# Tuning a nanobody against an acyl carrier protein

The target, an acyl carrier protein from Burkholderiales: MTTTTLAGIRQAVIDSVQAIAPEADFAALDPRRPFREELDLDSFDFLNVLIELHARLGVEIPEADYARVGTLEALLAYLAARLDARSGP

The starting nanobody: QVQLQESGGGLVQAGGSLRLSCAASGRLPGNLTPAWFRQTPGKEREFVAAINTNHFKQLYADSVKGRLTISRGNAKNTVSLQMNVLKPDDTAVYYCAALPEGDQPMFYYWGQGTQVTVSS

Predicted complex (target, then binder):
Amino acid sequence: MTTTTLAGIRQAVIDSVQAIAPEADFAALDPRRPFREELDLDSFDFLNVLIELHARLGVEIPEADYARVGTLEALLAYLAARLDARSGP
Amino acid sequence: QVQLQESGGGLVQAGGSLRLSCAASGRLPGNLTPAWFRQTPGKEREFVAAINTNHFKQLYADSVKGRLTISRGNAKNTVSLQMNVLKPDDTAVYYCAALPEGDQPMFYYWGQGTQVTVSS
């Protein structure tokens, strides 16, 4: 039974990014701007974050969806949708 | 205008090995992250491995960890994927990719792909 909340998803994202960039300041981050720019993450770091998210949430993001998850806002919405879809039908 | 070209694909029995190579030609813009992806028919392209050449670090998808190894090739602008203990589930078209730095990840450079077929 999936019991993951939006707050829990947000924390998993924060934990995943901070595993790669421990100094990341989410209080100052604009959730509608590309977080790679905001946090100075390169392409290797981005892939590493996605692998951390897979480990924590069980969601594998395919390459076709990389462009859809570039902002914190979009990534949270994407993960929430993927986790909600797992609970049905 | 970067062109990537894979080689080394083929047919192999389960438990076997293959080595894939990827060579880049043309002028490479900035720092690029070399990577391998793969795609099975009817599925979306999935990440396999990447290498951070500036820090000599490698990253692998969980499904291939311990069996596949990404490394820099001997020739300039080449990268290799050593594939050991291959399973039928590894059957796919393997793509070399070069991921640009910065804020535009959707403009990845892709090779043509090389077929790897693992028979049981």

The site centers on a helical stretch of the target bearing Ser43, Phe44, Leu47 and Ile51. Arg36, Glu37 and Asp42 form one flank, and Glu63 and Tyr66 another. The nanobody meets it with its framework and three binding loops, CDR1 to CDR3. Numbering is sequential along each chain, with no antibody scheme.

All structures and binding shifts here are computed predictions, unconfirmed by measurement. Each candidate changes the parent sequence, the best nanobody so far, and is compared with it.

## The central helix

Leu99Arg replaces a CDR3 leucine that rests on target Ser43 and Leu47. With this change, predicted affinity falls. The arginine keeps both contacts and hydrogen bonds to Ser43, while binder Pro105 reaches target Phe46 and Tyr66. However, the framework loses its backbone hydrogen bond to target Glu63 and some packing on Tyr66 and Leu47. The long, charged side chain probably shifts how the nanobody sits.

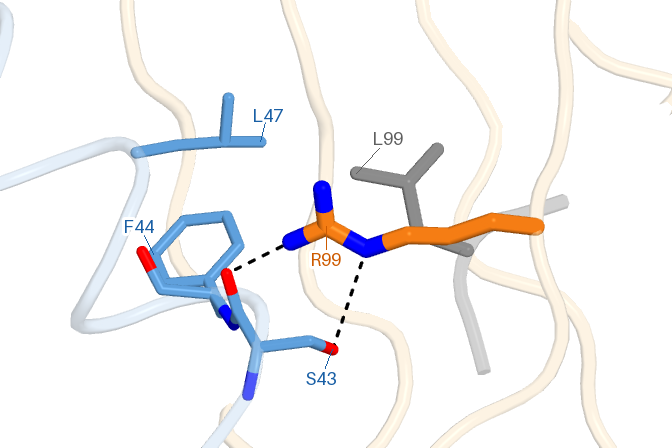
Leu99Arg, with the old side chain in gray, the new one in orange and target Ser43, Phe44 and Leu47 in blue. The close-ups each come from a single predicted structure, whose polar contacts are dashed; a bond that most other predictions lack is treated as absent in the text.

Leu59Pro alters a CDR2 leucine that touches target Phe44, Leu47, Asn48 and Ile51. The computed verdict is much worse binding. No reliable bound structure emerges. Proline has less reach than leucine and constrains the backbone, either of which could spoil the fit.

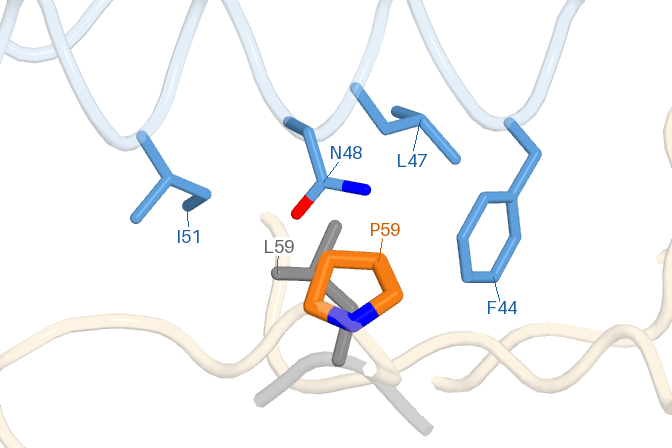
Leu59Pro near target Phe44, Leu47, Asn48 and Ile51.

## CDR3 and the flanks

Glu101Asp shortens a CDR3 side chain that lies against the similarly charged target Asp42 and hydrogen bonds to the backbone of Ser43. This candidate is a stronger predicted binder and becomes the parent sequence. The aspartate has the same contacts, including the charge conflict, so they do not explain the gain. A shorter side chain may hold the hydrogen bond with less loss of freedom.

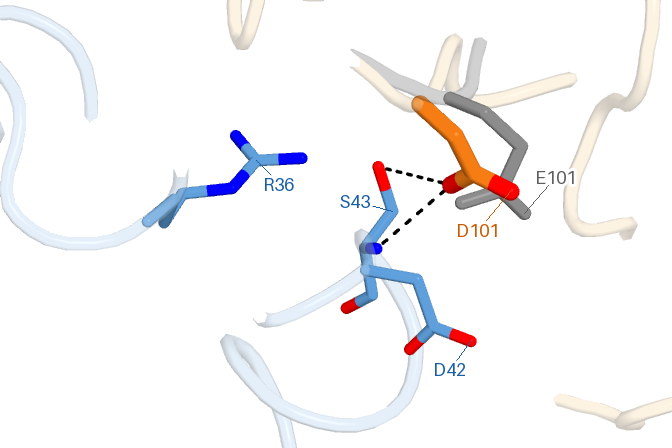
Glu101Asp beside target Arg36, Asp42 and Ser43.

Phe107Ala removes a CDR3 ring that, in this parent sequence, leans on target Glu63 and Tyr66. Its modelled binding is judged about equivalent, and the change is not kept. Alanine makes no lasting contact, which suggests that the ring is dispensable.

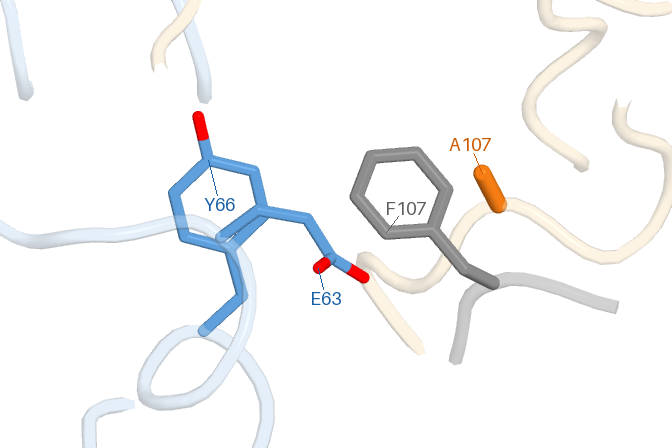
Phe107Ala near target Glu63 and Tyr66.

Thr33Val and Asp103Arg come together. Thr33, in CDR1, touches target Phe44, and Asp103, in CDR3, sits near the negative charge of target Glu37. With both changes, predicted affinity drops. Valine contacts Ser43 as well as Phe44, and arginine rests against Glu37 without a salt bridge. Removing a charge conflict does not suffice here, though neither change can be blamed individually.

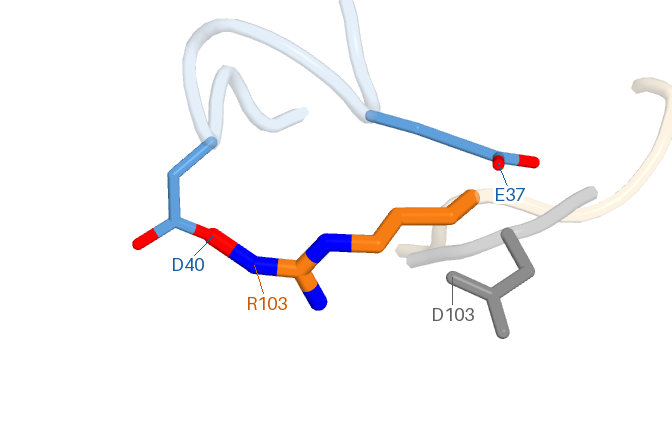
Asp103Arg beside target Glu37 and Asp40.

## Around target Ser43 and Phe44

Asn52Ile alters a CDR2 contact with target Phe44, while Leu99Arg again replaces the leucine on target Ser43 and Leu47. The verdict on predicted binding is far worse. The complex cannot be modelled with confidence. Arg99 was already unfavorable in the starting sequence and probably contributes, but Ile52 is not tested alone.

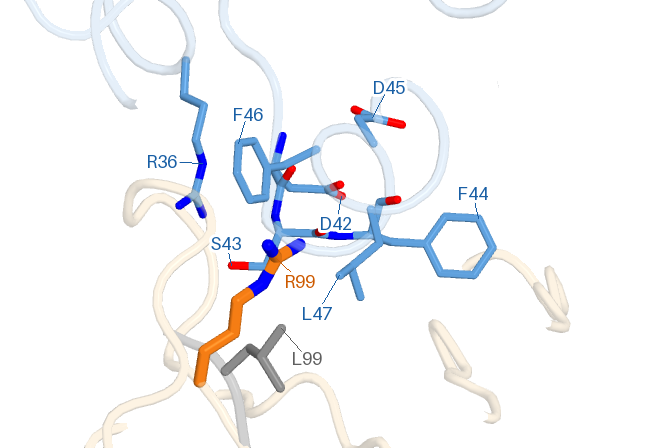
Leu99Arg, with the candidate overlaid on the earlier design's pose, among target residues including Ser43, Phe44 and Leu47.

Leu99Lys replaces the same leucine, and Gly102Leu adds bulk at a CDR3 position with no stable target contact in this parent sequence. This candidate is expected to be a much weaker binder. Again no dependable pose appears. A positive charge beside target Leu47 is a plausible cost, although the two changes cannot be separated.

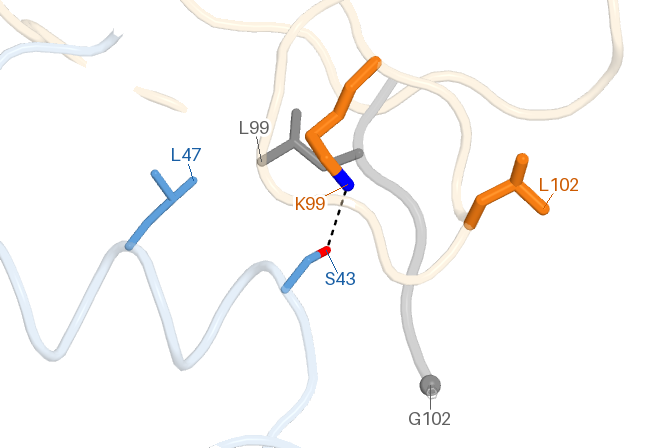
Leu99Lys and Gly102Leu near target Ser43 and Leu47.

Leu99His puts a polar ring in that leucine's place, alongside Pro105Asp, which replaces a CDR3 proline resting on target Arg36. Computed binding is judged worse than that of the parent sequence. Histidine touches only Ser43, aspartate merely grazes Arg36, and binder Pro100 loses its backbone hydrogen bond to Ser43. Together, the changes may loosen the loop.

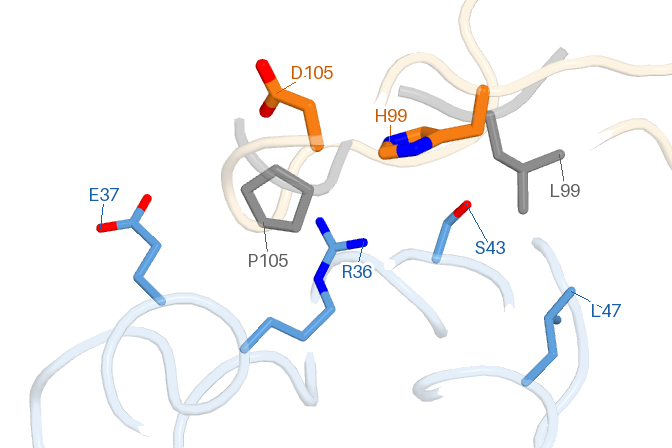
Leu99His and Pro105Asp near target Arg36, Glu37, Ser43 and Leu47.

## The edges of the site

Tyr108Phe removes the hydroxyl from a CDR3 ring that touched target Tyr66 at the start but has no consistent contact in the parent sequence. With this change, predicted affinity rises, and the candidate becomes the parent sequence, carrying Asp101 and Phe108. The phenylalanine settles against target Glu63 and Tyr66. Without a hydroxyl needing water or another partner, the ring is probably easier to bury there.

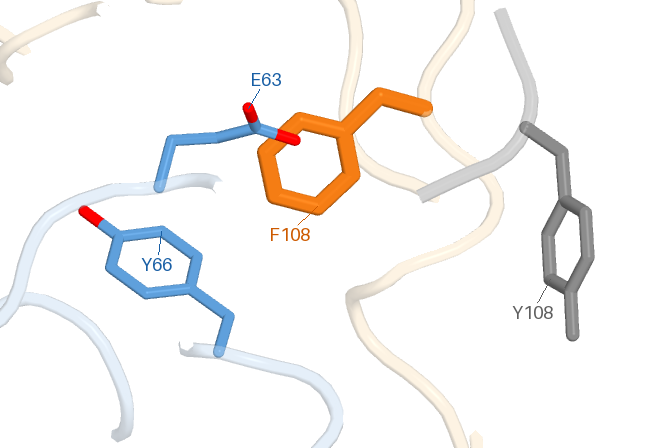
Tyr108Phe beside target Glu63 and Tyr66.

Gly102Asp replaces a glycine whose backbone now hydrogen bonds to target Arg36. The computed verdict is roughly steady binding, so glycine stays. The aspartate finds no persistent partner, which suggests that the lost bond contributes little.

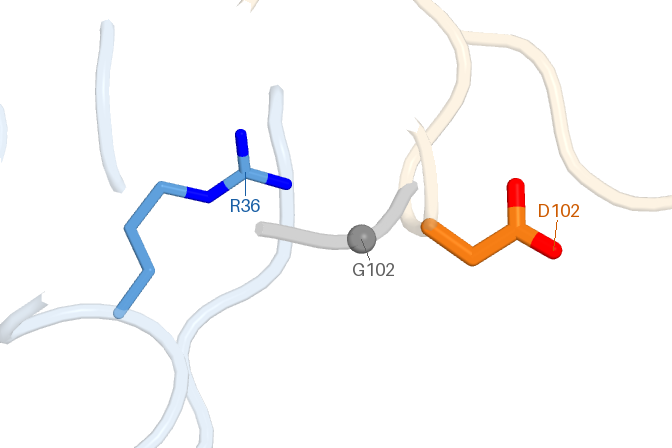
Gly102Asp near target Arg36.

## CDR1 and CDR2 on the central helix

Thr33Ile enlarges the CDR1 residue touching target Phe44. This candidate is a weaker predicted binder than the parent sequence. Isoleucine adds a contact with Ser43, but binder Leu99 leaves target Leu47, and binder Asp101 loses its contact with Asp42 and its hydrogen bond to the Ser43 backbone. A nonpolar group reaching Ser43, as Val33 also did, may disturb the seating of CDR3.

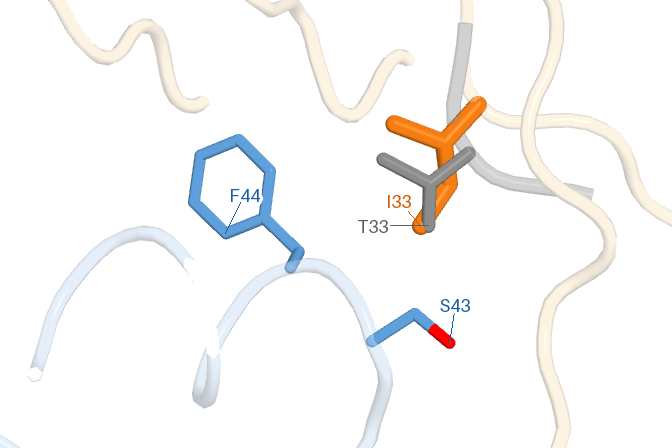
Thr33Ile beside target Ser43 and Phe44.

Leu59Met replaces the leucine on target Phe44, Leu47, Asn48 and Ile51, while Gly102Asp replaces the glycine bonded to target Arg36. Modelled binding is judged far worse. Methionine retains all of leucine's partners and aspartate only brushes Arg36, so the contacts hardly explain the drop. Since Gly102Asp alone was about neutral, methionine is the likelier cause, perhaps because its flexible, unbranched chain fits less snugly.

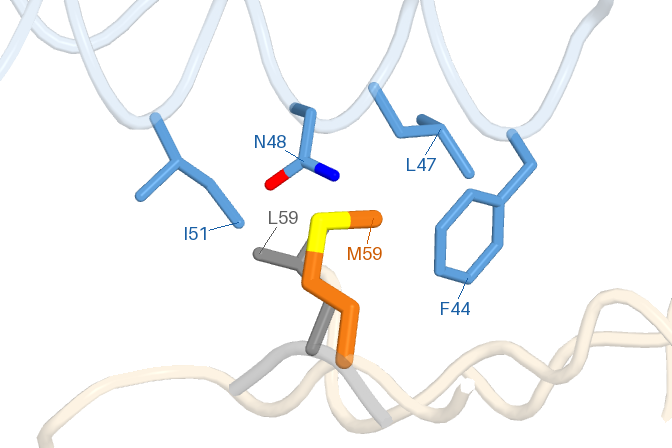
Leu59Met against target Phe44, Leu47, Asn48 and Ile51.

Leu59Arg brings a charge to the same largely hydrophobic patch. With it, predicted affinity falls sharply. Arginine gains a hydrogen bond to target Asn48 and a salt bridge to target Glu52, but loses Leu47. In the framework, Phe47 also leaves target Leu47, and Arg45 loses its backbone bond to target Glu63. The new polar bonds apparently cannot repay the disturbed fit.

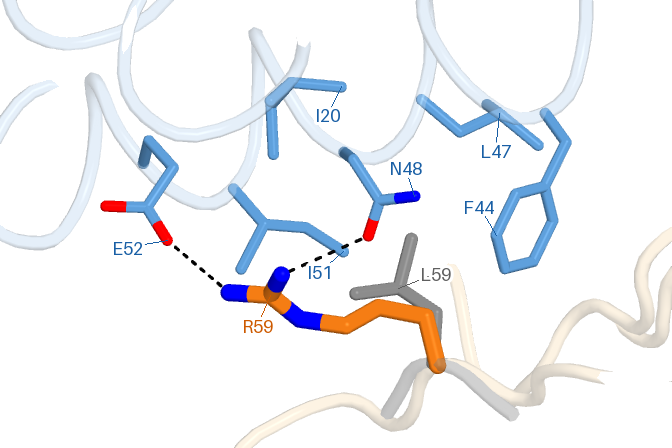
Leu59Arg among target residues including Phe44, Leu47, Asn48, Ile51 and Glu52.

Leu59Phe swaps that leucine for an aromatic ring. The computed verdict is much worse binding. No trustworthy pose is found. Like methionine, phenylalanine is hydrophobic, so the position seems to need leucine's shape as well as its nonpolar character.

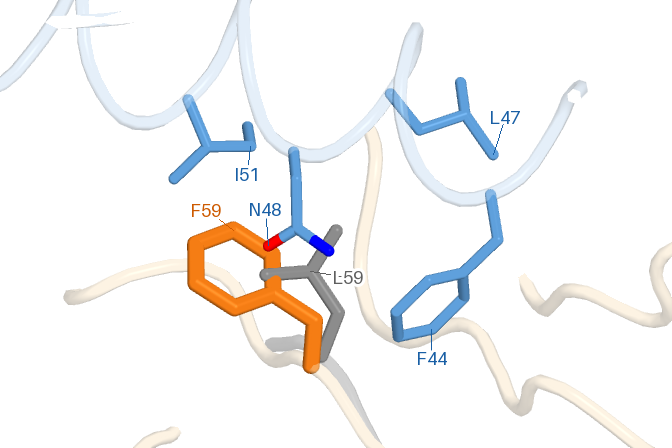
Leu59Phe near target Phe44, Leu47, Asn48 and Ile51.

Lys57Gln removes the charge from a CDR2 residue lying against target Phe44. This candidate is predicted to bind about as well as the parent sequence and is not adopted. Glutamine keeps the contact, although binder Gly102 loses its bond to target Arg36. The packing here probably matters more than the charge.

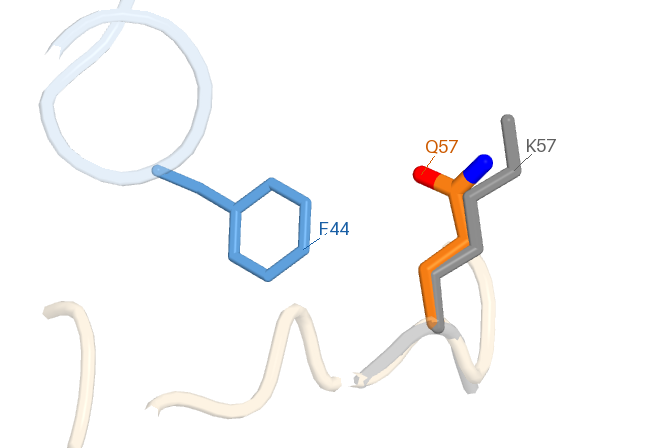
Lys57Gln beside target Phe44.

## CDR3 between target Arg36 and Leu47

Leu99Ile reshapes the side chain on target Ser43 and Leu47, and Gly102Tyr adds a ring where the backbone bonds to target Arg36. Predicted binding is judged better, and both changes are kept. Isoleucine touches only Ser43, while tyrosine rests on target Asp42. Binder Asp101 trades its earlier hydrogen bonds to Ser43 for backbone bonds to Ser43 and Arg36. The loop seems to settle into a better arrangement, but neither change can be credited alone.

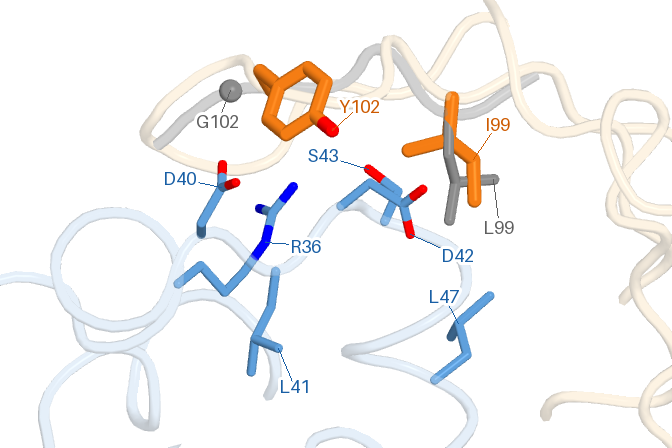
Leu99Ile and Gly102Tyr among target residues including Arg36, Asp42, Ser43 and Leu47.

## The whole interface

The best design carries Leu99Ile, Glu101Asp, Gly102Tyr and Tyr108Phe, all in CDR3. It is predicted to bind far better than the starting nanobody, with a confidently modelled interface.

Its sequence: QVQLQESGGGLVQAGGSLRLSCAASGRLPGNLTPAWFRQTPGKEREFVAAINTNHFKQLYADSVKGRLTISRGNAKNTVSLQMNVLKPDDTAVYYCAAIPDYDQPMFFYWGQGTQVTVSS

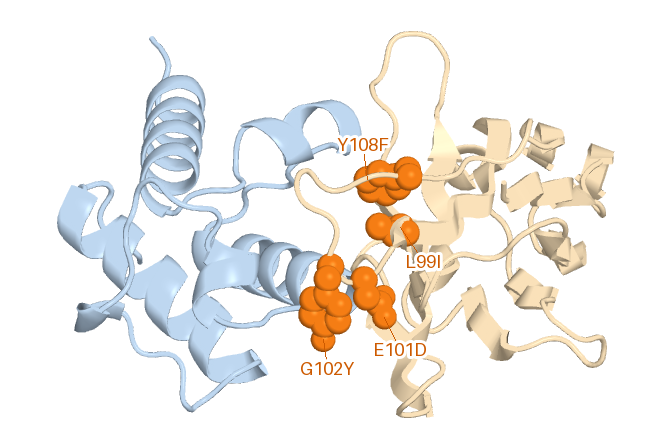
The final complex, with the target in pale blue, the nanobody in pale orange and the changed side chains as orange spheres.

On the central helix, the predictions favor close nonpolar packing. Binder Leu59 is the least forgiving position tested, covering target Phe44, Leu47, Asn48 and Ile51, with framework Phe47 also on Leu47 and Ile51. Beside target Phe44, threonine is preferred at binder position 33, while position 57 accepts lysine or glutamine.

In CDR3, the predictions favor a branched aliphatic residue at 99 and a short acidic one at 101, with backbone hydrogen bonds to target Ser43 and Arg36. Tyr102 covers target Asp42, though it is tested only with Ile99, and binder Met106 lies on target Ser43, Phe46 and Leu47. Target Glu63 and Tyr66 suit a plain aromatic ring at 108, supported by framework Phe37, Arg45 and Trp110, whereas the ring at 107 appears optional.

The predictions argue against replacing Leu59, putting charged or polar side chains at 99, or enlarging Thr33. Although the site has many acidic residues, no candidate that adds a positive charge improves predicted binding. Shape and a well-seated CDR3 appear to matter more than charge matching.